Engineer: The target is bacterial large ribosomal subunit protein uL24: MAKIRKNDTVIVLSGKDKGKTGKVLTVLPRKNRAIVEGVNFVKKHQRRSRDDQKGGIVQKEATIHISDLAVFCKGCNRPTKVGFNVLTDGTKTRFCKRCNEIF

The starting binder is a nanobody, numbered sequentially along its chain: EVQLLESGGGEVQPGGSLRLSCAASGFTFSDYVLSWYRQAPGKQREWVSTIFPGDSTNYAESVKGRFTISRDNAKNTLYLQMSSLRAEDTAVYYCARFDVIKLADDFEVEDVWGQGTLVTVKP

Backbone model:
């Protein structure tokens, strides 16, 4: 059961983007990484052809490890730790350990 | 160094309006989540409003429709426009930015707070 899901709002815990927030665009569960909107930009150098065309530098979100992210709880409007419940019908839910809001 | 300084508090009659300001230094204002909180005497601090990067906003139900959060990124200033004030709005108002500290297996949240500005709504 994943701590972080697509469309969660998360905050960055360390690195060059510490303290920034963004929406999770993609989760890579087997790699324990995610892509977060507006976070972890990397320069991507577009290769030049033999036609002497100028390449360019573009910025794109790279993956970030989920240990560097915390879920931002909309119920208490703070970064929070995530708890997990299994309901009587077998449904698994995430909740905010601070205020018990279900995500 | 990250610093926050609130101003604009004072006494006001019920139904009145007041605009709070929070001047910030030491960080790029537009990239962060900023919030207003308040604390009445003898009560726990409660959340009032939050503004996100991109200027989307959220409000506690008790202030929705009466308070407006905004910011001016060029001046590094956060605002809370309060209207239709009630006695229950009497509190010290704080602006806040969250500072997160990564630990080896966990994290802690360290709030950055100003000293607060007192709003008193007379009965």
């Amino acid at each position: 059961m994943a701590k972080i899901r697509k469309n969660d709002t998360v905050i960055v815990l360390s690195g060059k983007d510490k303290g920034k927030t963004g929406k999770v665009l993609t989760v890579l569960p087997r790699k324990n990484r995610a892509i977060v909107e507006g976070v972890n930009f990397v320069k991507k150098h577009q290769r030049r052809s033999r036609d002497d065309q100028k390449g360019g530098i573009v910025q794109k979100e790279a993956t970030i490890h989920i240990s560097d992210l915390a879920v931002f709880c909309k119920g208490c409007n703070r970064p929070t730790k995530v708890g997990f419940n299994v309901l009587t019908d077998g449904t698994k839910t995430r909740f905010c350990k601070r205020c018990n809001e279900i995500f | 160094e990250v610093q926050l300084l609130e101003s604009g508090g004072g006494e006001v009659q019920p139904g009145g309006s007041l605009r709070l300001s929070c001047a910030a230094s030491g960080f790029t204002f537009s990239d962060y989540v900023l919030s207003w909180y308040r604390q009445a005497p003898g009560k726990q601090r409660e959340w009032v409003s939050t503004i996100f990067p991109g200027d989307s906003t959220n409000y506690a139900e008790s202030v929705k429709g009466r308070f407006t959060i905004s910011r001016d990124n060029a001046k590094n200033t956060l605002y809370l426009q309060m209207s239709s004030l009630r006695a229950e709005d009497t509190a010290v108002y704080y602006c806040a930015r969250f500072d997160v500290i990564k630990l080896a297996d966990d994290f802690e949240v360290e709030d950055v707070w100003g000293q607060g500005t007192l709003v008193t709504v007379k009965p």

What is the site like?

Analyst: The target's strands offer hydrophobic I11, A70, F72 and P79, alongside G19, K20, T21, N77 and R78. Its loops add L13 and mostly polar or charged residues, including K18, D68, K81 and R98. None of these binders has been made or assayed, so structures and outcomes alike are predictions.

Engineer: What do Y32E in CDR1 and K102Q in CDR3 do?

Analyst: That candidate is predicted to bind worse. Neither it nor the start has a reliable pose, so contacts cannot explain why. The start remains the template, the best design so far and the basis for the next candidate.

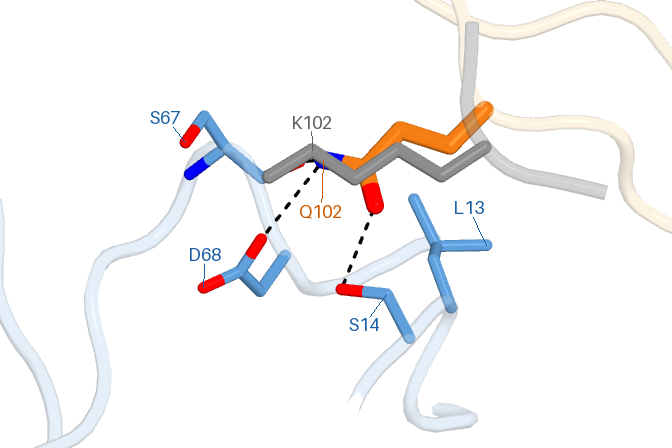
K102Q near target L13, S14, S67 and D68, with the old side chain gray, the new one orange and target residues blue. Throughout, dashed lines are the polar contacts of just the one model drawn; the description keeps to bonds found in a majority of the models.

Engineer: And P53V in CDR2 with F98L in CDR3?

Analyst: They are predicted to boost binding greatly, and both enter the template. A defined pose emerges: binder V53 rests against target G19 and K20, with a backbone-to-backbone hydrogen bond to G19, while binder L98 meets target P79. Unlike proline, valine has a backbone NH to donate, which may help, but neither replacement can be credited alone.

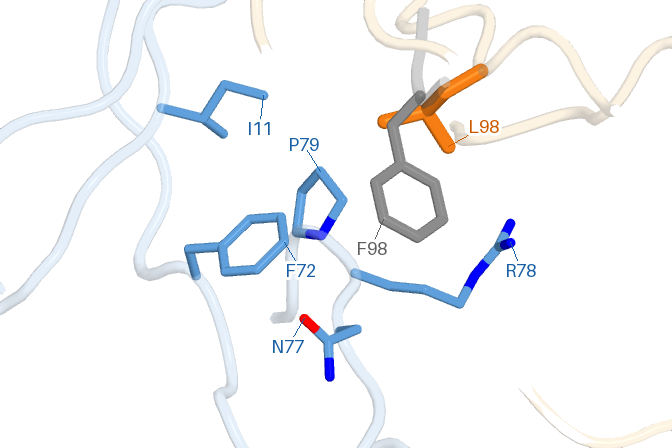
F98L among target I11, F72, N77, R78 and P79.

Engineer: What about V53I and N58V, both in CDR2?

Analyst: The pair is predicted to be deleterious. I53 keeps no stable hold on the target, and V58, lacking asparagine's amide, only grazes target N77 where N58 makes a hydrogen bond.

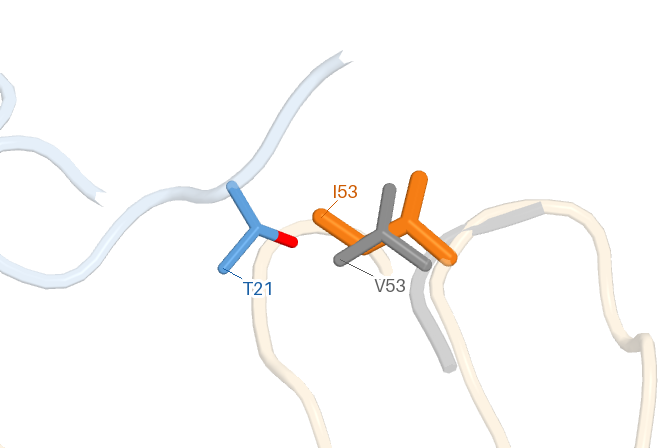
V53I near target T21, with the old binder overlaid on the new pose.

Engineer: How do K102H and F107M in CDR3 fare?

Analyst: They are predicted to diminish binding sharply, leaving no dependable pose. In the template, K102 forms a salt bridge with target D68, and the F107 ring lies against target L13, A70, P79, T80 and K81. Losing either the charge or the ring could matter.

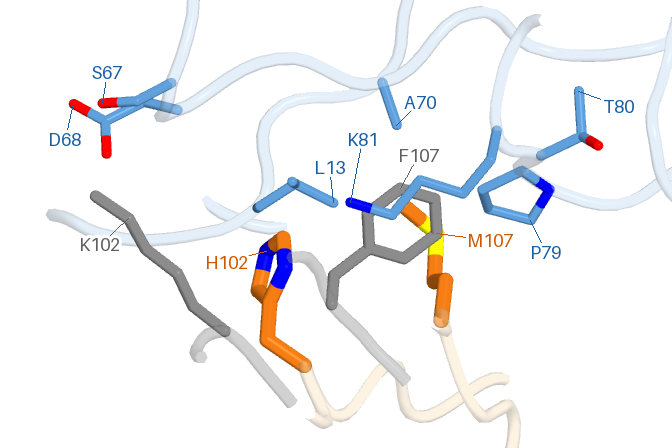
F107M and K102H with target L13, D68, A70, P79 and K81.

Engineer: And F52L alone, in CDR2?

Analyst: It is predicted to bind worse. F52 spans target T21 and F72, whereas the smaller leucine reaches only F72. Binder V33 and V53 also lose their packing against target G19, suggesting that the ring helps seat both loops.

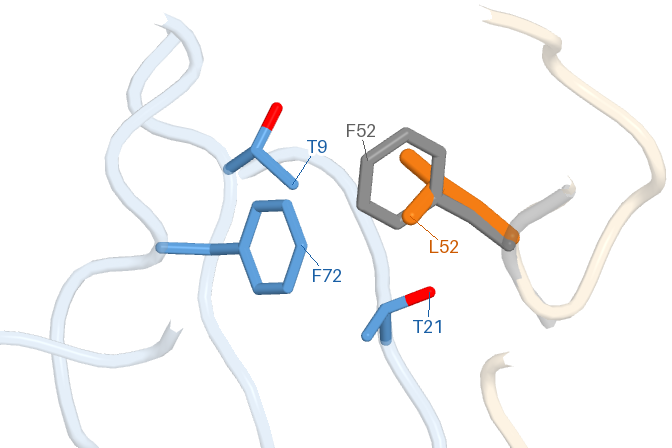
F52L near target T9, T21 and F72, with the old binder overlaid on the new pose.

Engineer: What of F52M with D111A in CDR3?

Analyst: This candidate is predicted to bind far worse, and its placement is uncertain. Besides the ring at 52, it gives up the carboxylate that pairs with target R78.

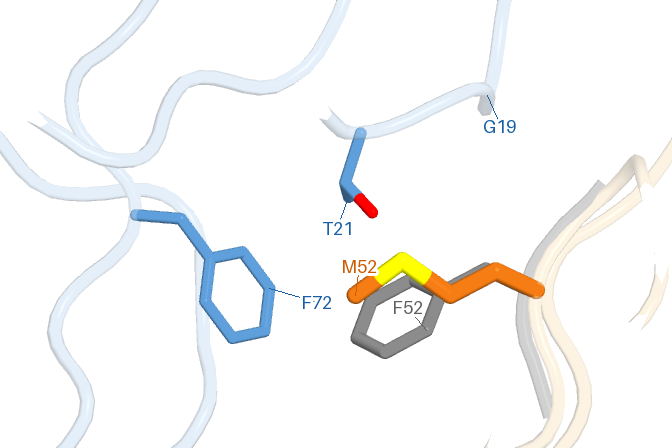
F52M placed on the earlier pose, near target G19, T21 and F72.

Engineer: Suppose K102I comes with F107V.

Analyst: That is predicted to be strongly deleterious, with no clear pose. Isoleucine cannot keep the salt bridge to target D68, and valine is probably too small to cover the phenylalanine's patch.

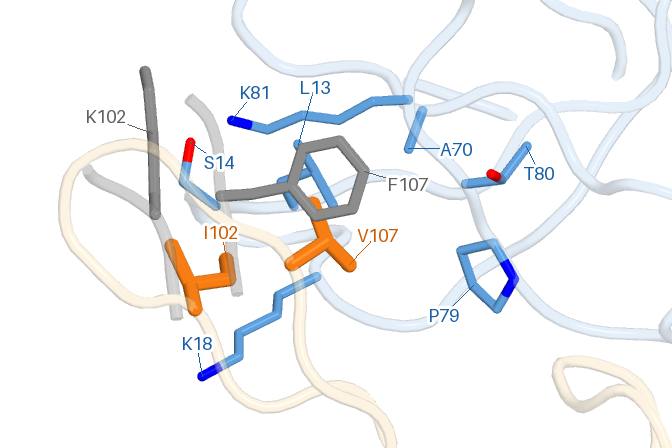
F107V and K102I with target L13, S14, K18, A70 and P79.

Engineer: What does F107D do by itself?

Analyst: It is predicted to diminish binding. The ring's packing gives way to a backbone hydrogen bond with target R98, and the nanobody shifts, parting binder L98 from target P79 and binder K102 from target D68. A carboxylate seems ill suited to that largely nonpolar patch.

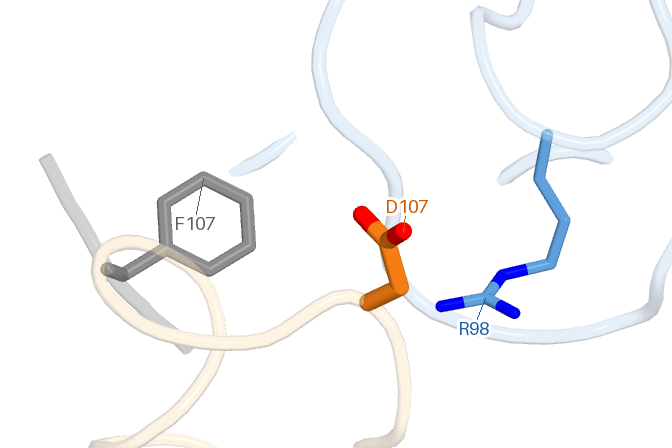
F107D near target R98, with the old binder overlaid on the new pose.

Engineer: And V100I in CDR3?

Analyst: This replacement is predicted to be beneficial and joins the template. Isoleucine keeps the contact with target L13 and the backbone hydrogen bond to K18, and now also packs against I11 and K18, plausibly filling spare room with its extra carbon. Binder F52 and K102 gain contacts with target I11 and S14, respectively.

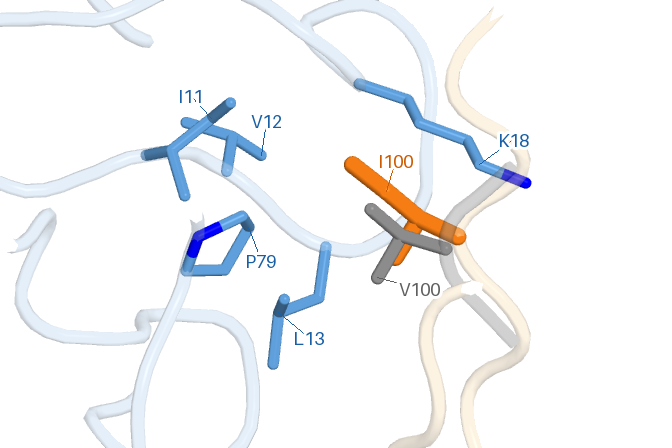
V100I among target I11, V12, L13, K18 and P79.

Engineer: How about D106E with F107S, both in CDR3?

Analyst: The candidate is predicted to bind much worse. D106's salt bridge to target K81 disappears along with the ring's packing. In the altered pose, both new side chains merely brush target R98, and the serine also skims R78.

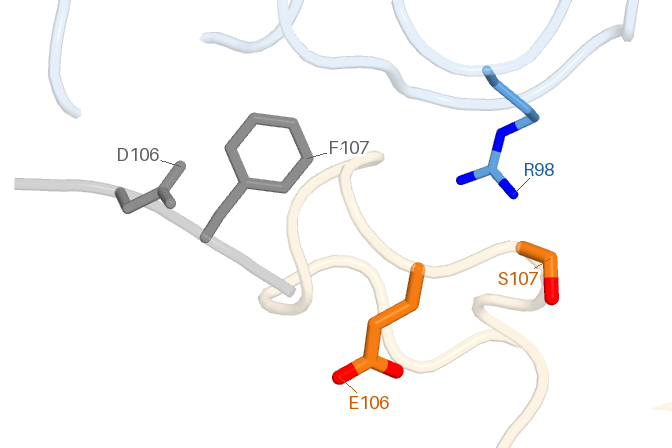
F107S and D106E near target R98, with the old binder overlaid on the new pose.

Engineer: What about V33Y in CDR1 with N58Y?

Analyst: Together they are predicted to diminish binding greatly, and no pose is trustworthy. The template's V33 sits against target G19, while its N58 hardly reaches target N77. Tyrosine may be too bulky at either position.

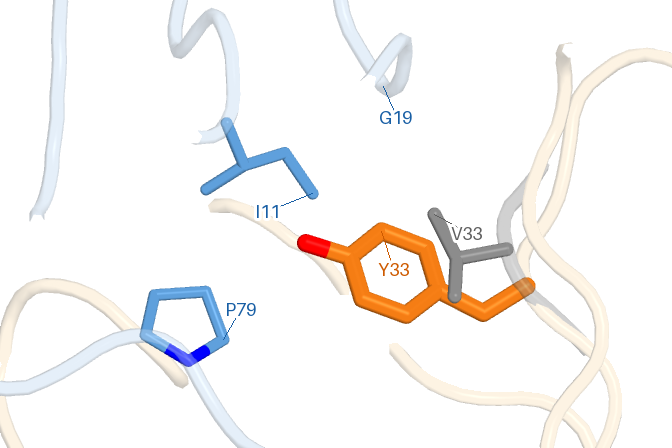
V33Y with target I11, G19 and P79.

Engineer: And V53D with D106Y?

Analyst: They are predicted to be highly deleterious. D53 gains hydrogen bonds to target T21 but loses the backbone bond to G19, and Y106 forfeits the salt bridge to target K81. New hydrogen bonds elsewhere, to target N77 and R78, apparently do not compensate.

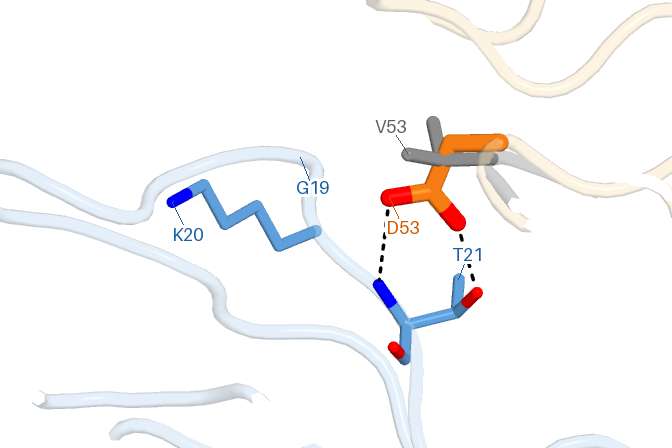
V53D near target G19, K20 and T21, with the old binder overlaid on the new pose.

Engineer: What happens with F107K?

Analyst: It is predicted to bind far worse. Lysine leaves the ring's patch for a backbone hydrogen bond to target R98. The nanobody moves, separating its L98 from target P79 and its D106 from target K81, so a positive charge seems no substitute for the ring either.

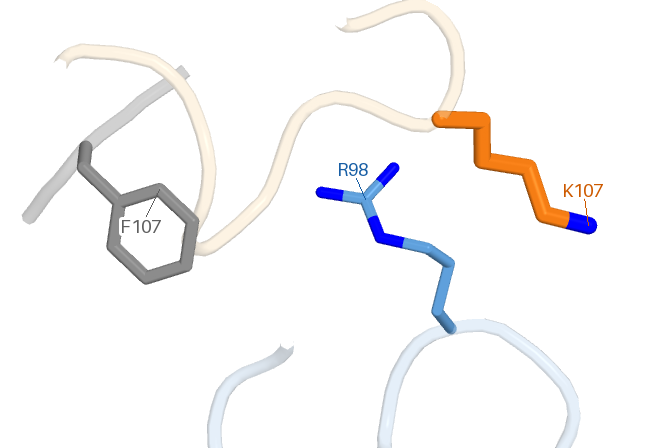
F107K near target R98, with the old binder overlaid on the new pose.

Engineer: How do F29I and V33I in CDR1 fare?

Analyst: This candidate is predicted to bind better and becomes the template. I33 keeps target G19 and adds I11, while binder I100 trades I11 for target P79. Binder L98 and framework Y37 both gain contacts with target R78. Position 29 has no lasting target contact before or after, making I33 the likelier contributor, though its effect is not isolated.

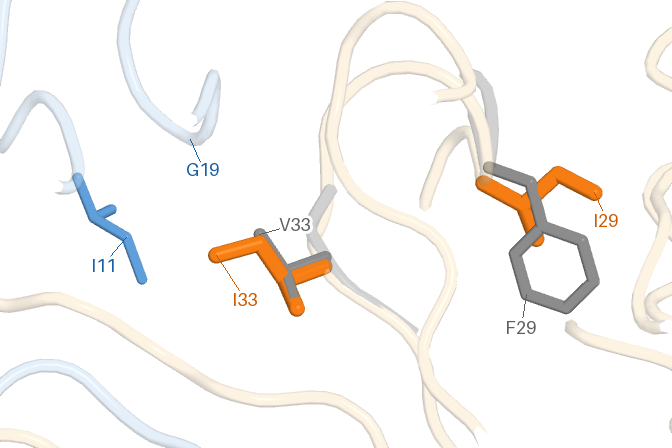
V33I and F29I with target I11 and G19.

Engineer: And V53D combined with F107V?

Analyst: The combination is predicted to diminish binding severely, with no settled pose. It removes both the valine lying on target G19 and K20 and the phenylalanine, which in this template also has a backbone hydrogen bond to target K81.

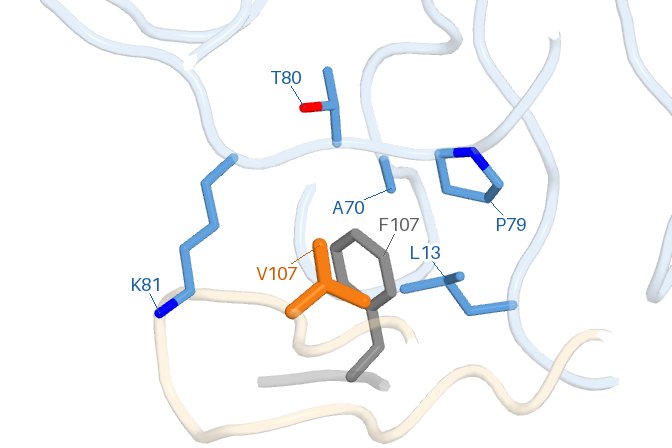
F107V with target L13, A70, P79, T80 and K81.

Engineer: What about F107E?

Analyst: Glutamate is predicted to be very deleterious, and the binder cannot be placed reliably. Burying a charge beside target L13, A70 and P79 is probably costly, even with K81 nearby.

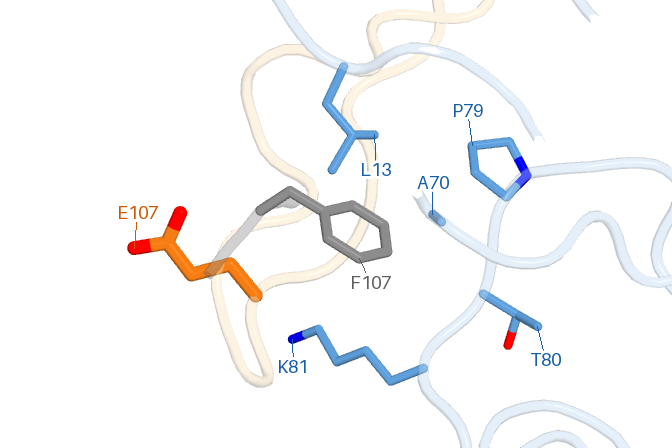
F107E placed on the earlier pose, near target L13, A70, P79, T80 and K81.

Engineer: What do L98Y and F107Y give?

Analyst: A candidate predicted to bind much worse. Y98 retains target P79 and hydrogen-bonds to the N77 backbone, but Y107 leaves its patch for a backbone bond to target R98. The pose changes, and binder I100 loses its bond to target K18. The patch may not accommodate a hydroxyl, although Y98 could also be responsible.

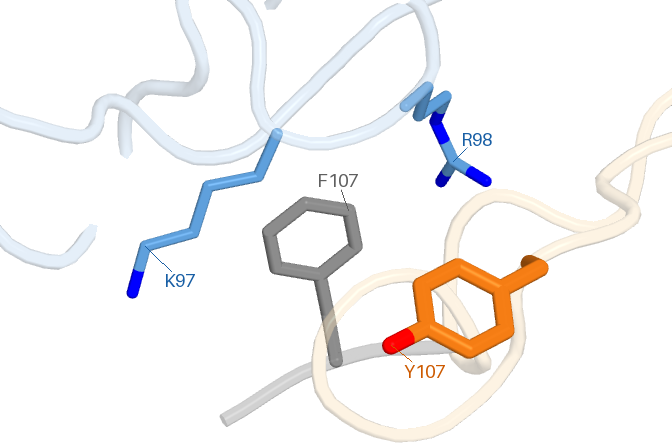
F107Y near target K97 and R98, with the old binder overlaid on the new pose.

Engineer: And F107H?

Analyst: Histidine is predicted to diminish binding markedly. It too exchanges the packing for a backbone bond to target R98, and the rearrangement pulls binder L98 off target R78 and P79. A smaller, more polar ring appears insufficient.

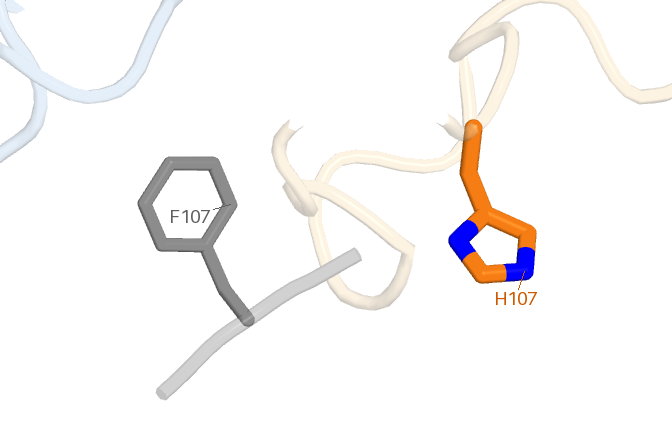
F107H, with the old binder overlaid on the new pose.

Engineer: How about V53L with E108W in CDR3?

Analyst: They are predicted to be strongly deleterious. L53 keeps target G19 but loses K20. W108 swaps a salt bridge with target K81 for packing against I11, F72, R78 and P79, while binder Y37 and L98 lose their contacts there. The tryptophan may be displacing useful interactions.

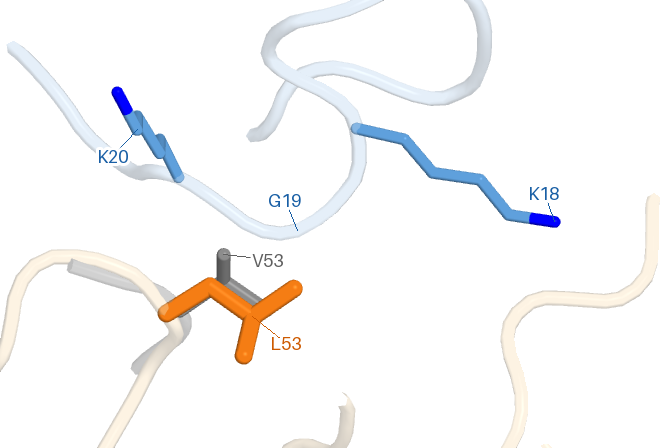
V53L with target K18, G19 and K20.

Engineer: Which design comes out best overall?

Analyst: The one carrying F29I, V33I, P53V, F98L and V100I, which has a confidently modelled interface and is predicted to bind far better than the start: EVQLLESGGGEVQPGGSLRLSCAASGFTISDYILSWYRQAPGKQREWVSTIFVGDSTNYAESVKGRFTISRDNAKNTLYLQMSSLRAEDTAVYYCARLDIIKLADDFEVEDVWGQGTLVTVKP

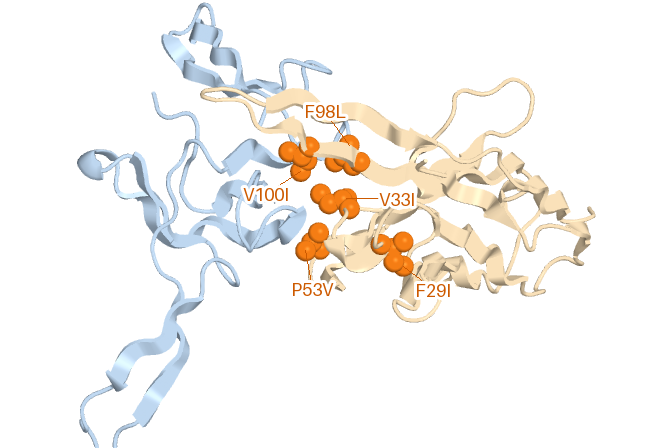
The final complex, with the target pale blue, the binder pale orange and side chains that differ from the start as orange spheres.

Engineer: So what does this target want from a binder?

Analyst: The predictions favor a closely fitted hydrophobic center. That means phenylalanine at 107 over target L13, A70 and P79, and another at 52 over target I11, T21 and F72. Aliphatic I33, V53, L98 and I100 complete the binder's packing, with backbone hydrogen bonds from V53 to target G19 and from I100 to target K18.

Around that center, they favor acids facing the target's basic residues: D106 and E108 toward K81, and D111 toward R78. Those acids change only alongside other replacements, so their individual worth is less certain.

The predictions argue most clearly against replacing F107, and also against shrinking F52. Paired replacements suggest avoiding larger or charged residues at 53 and bulky aromatics at 33, 98 or 108.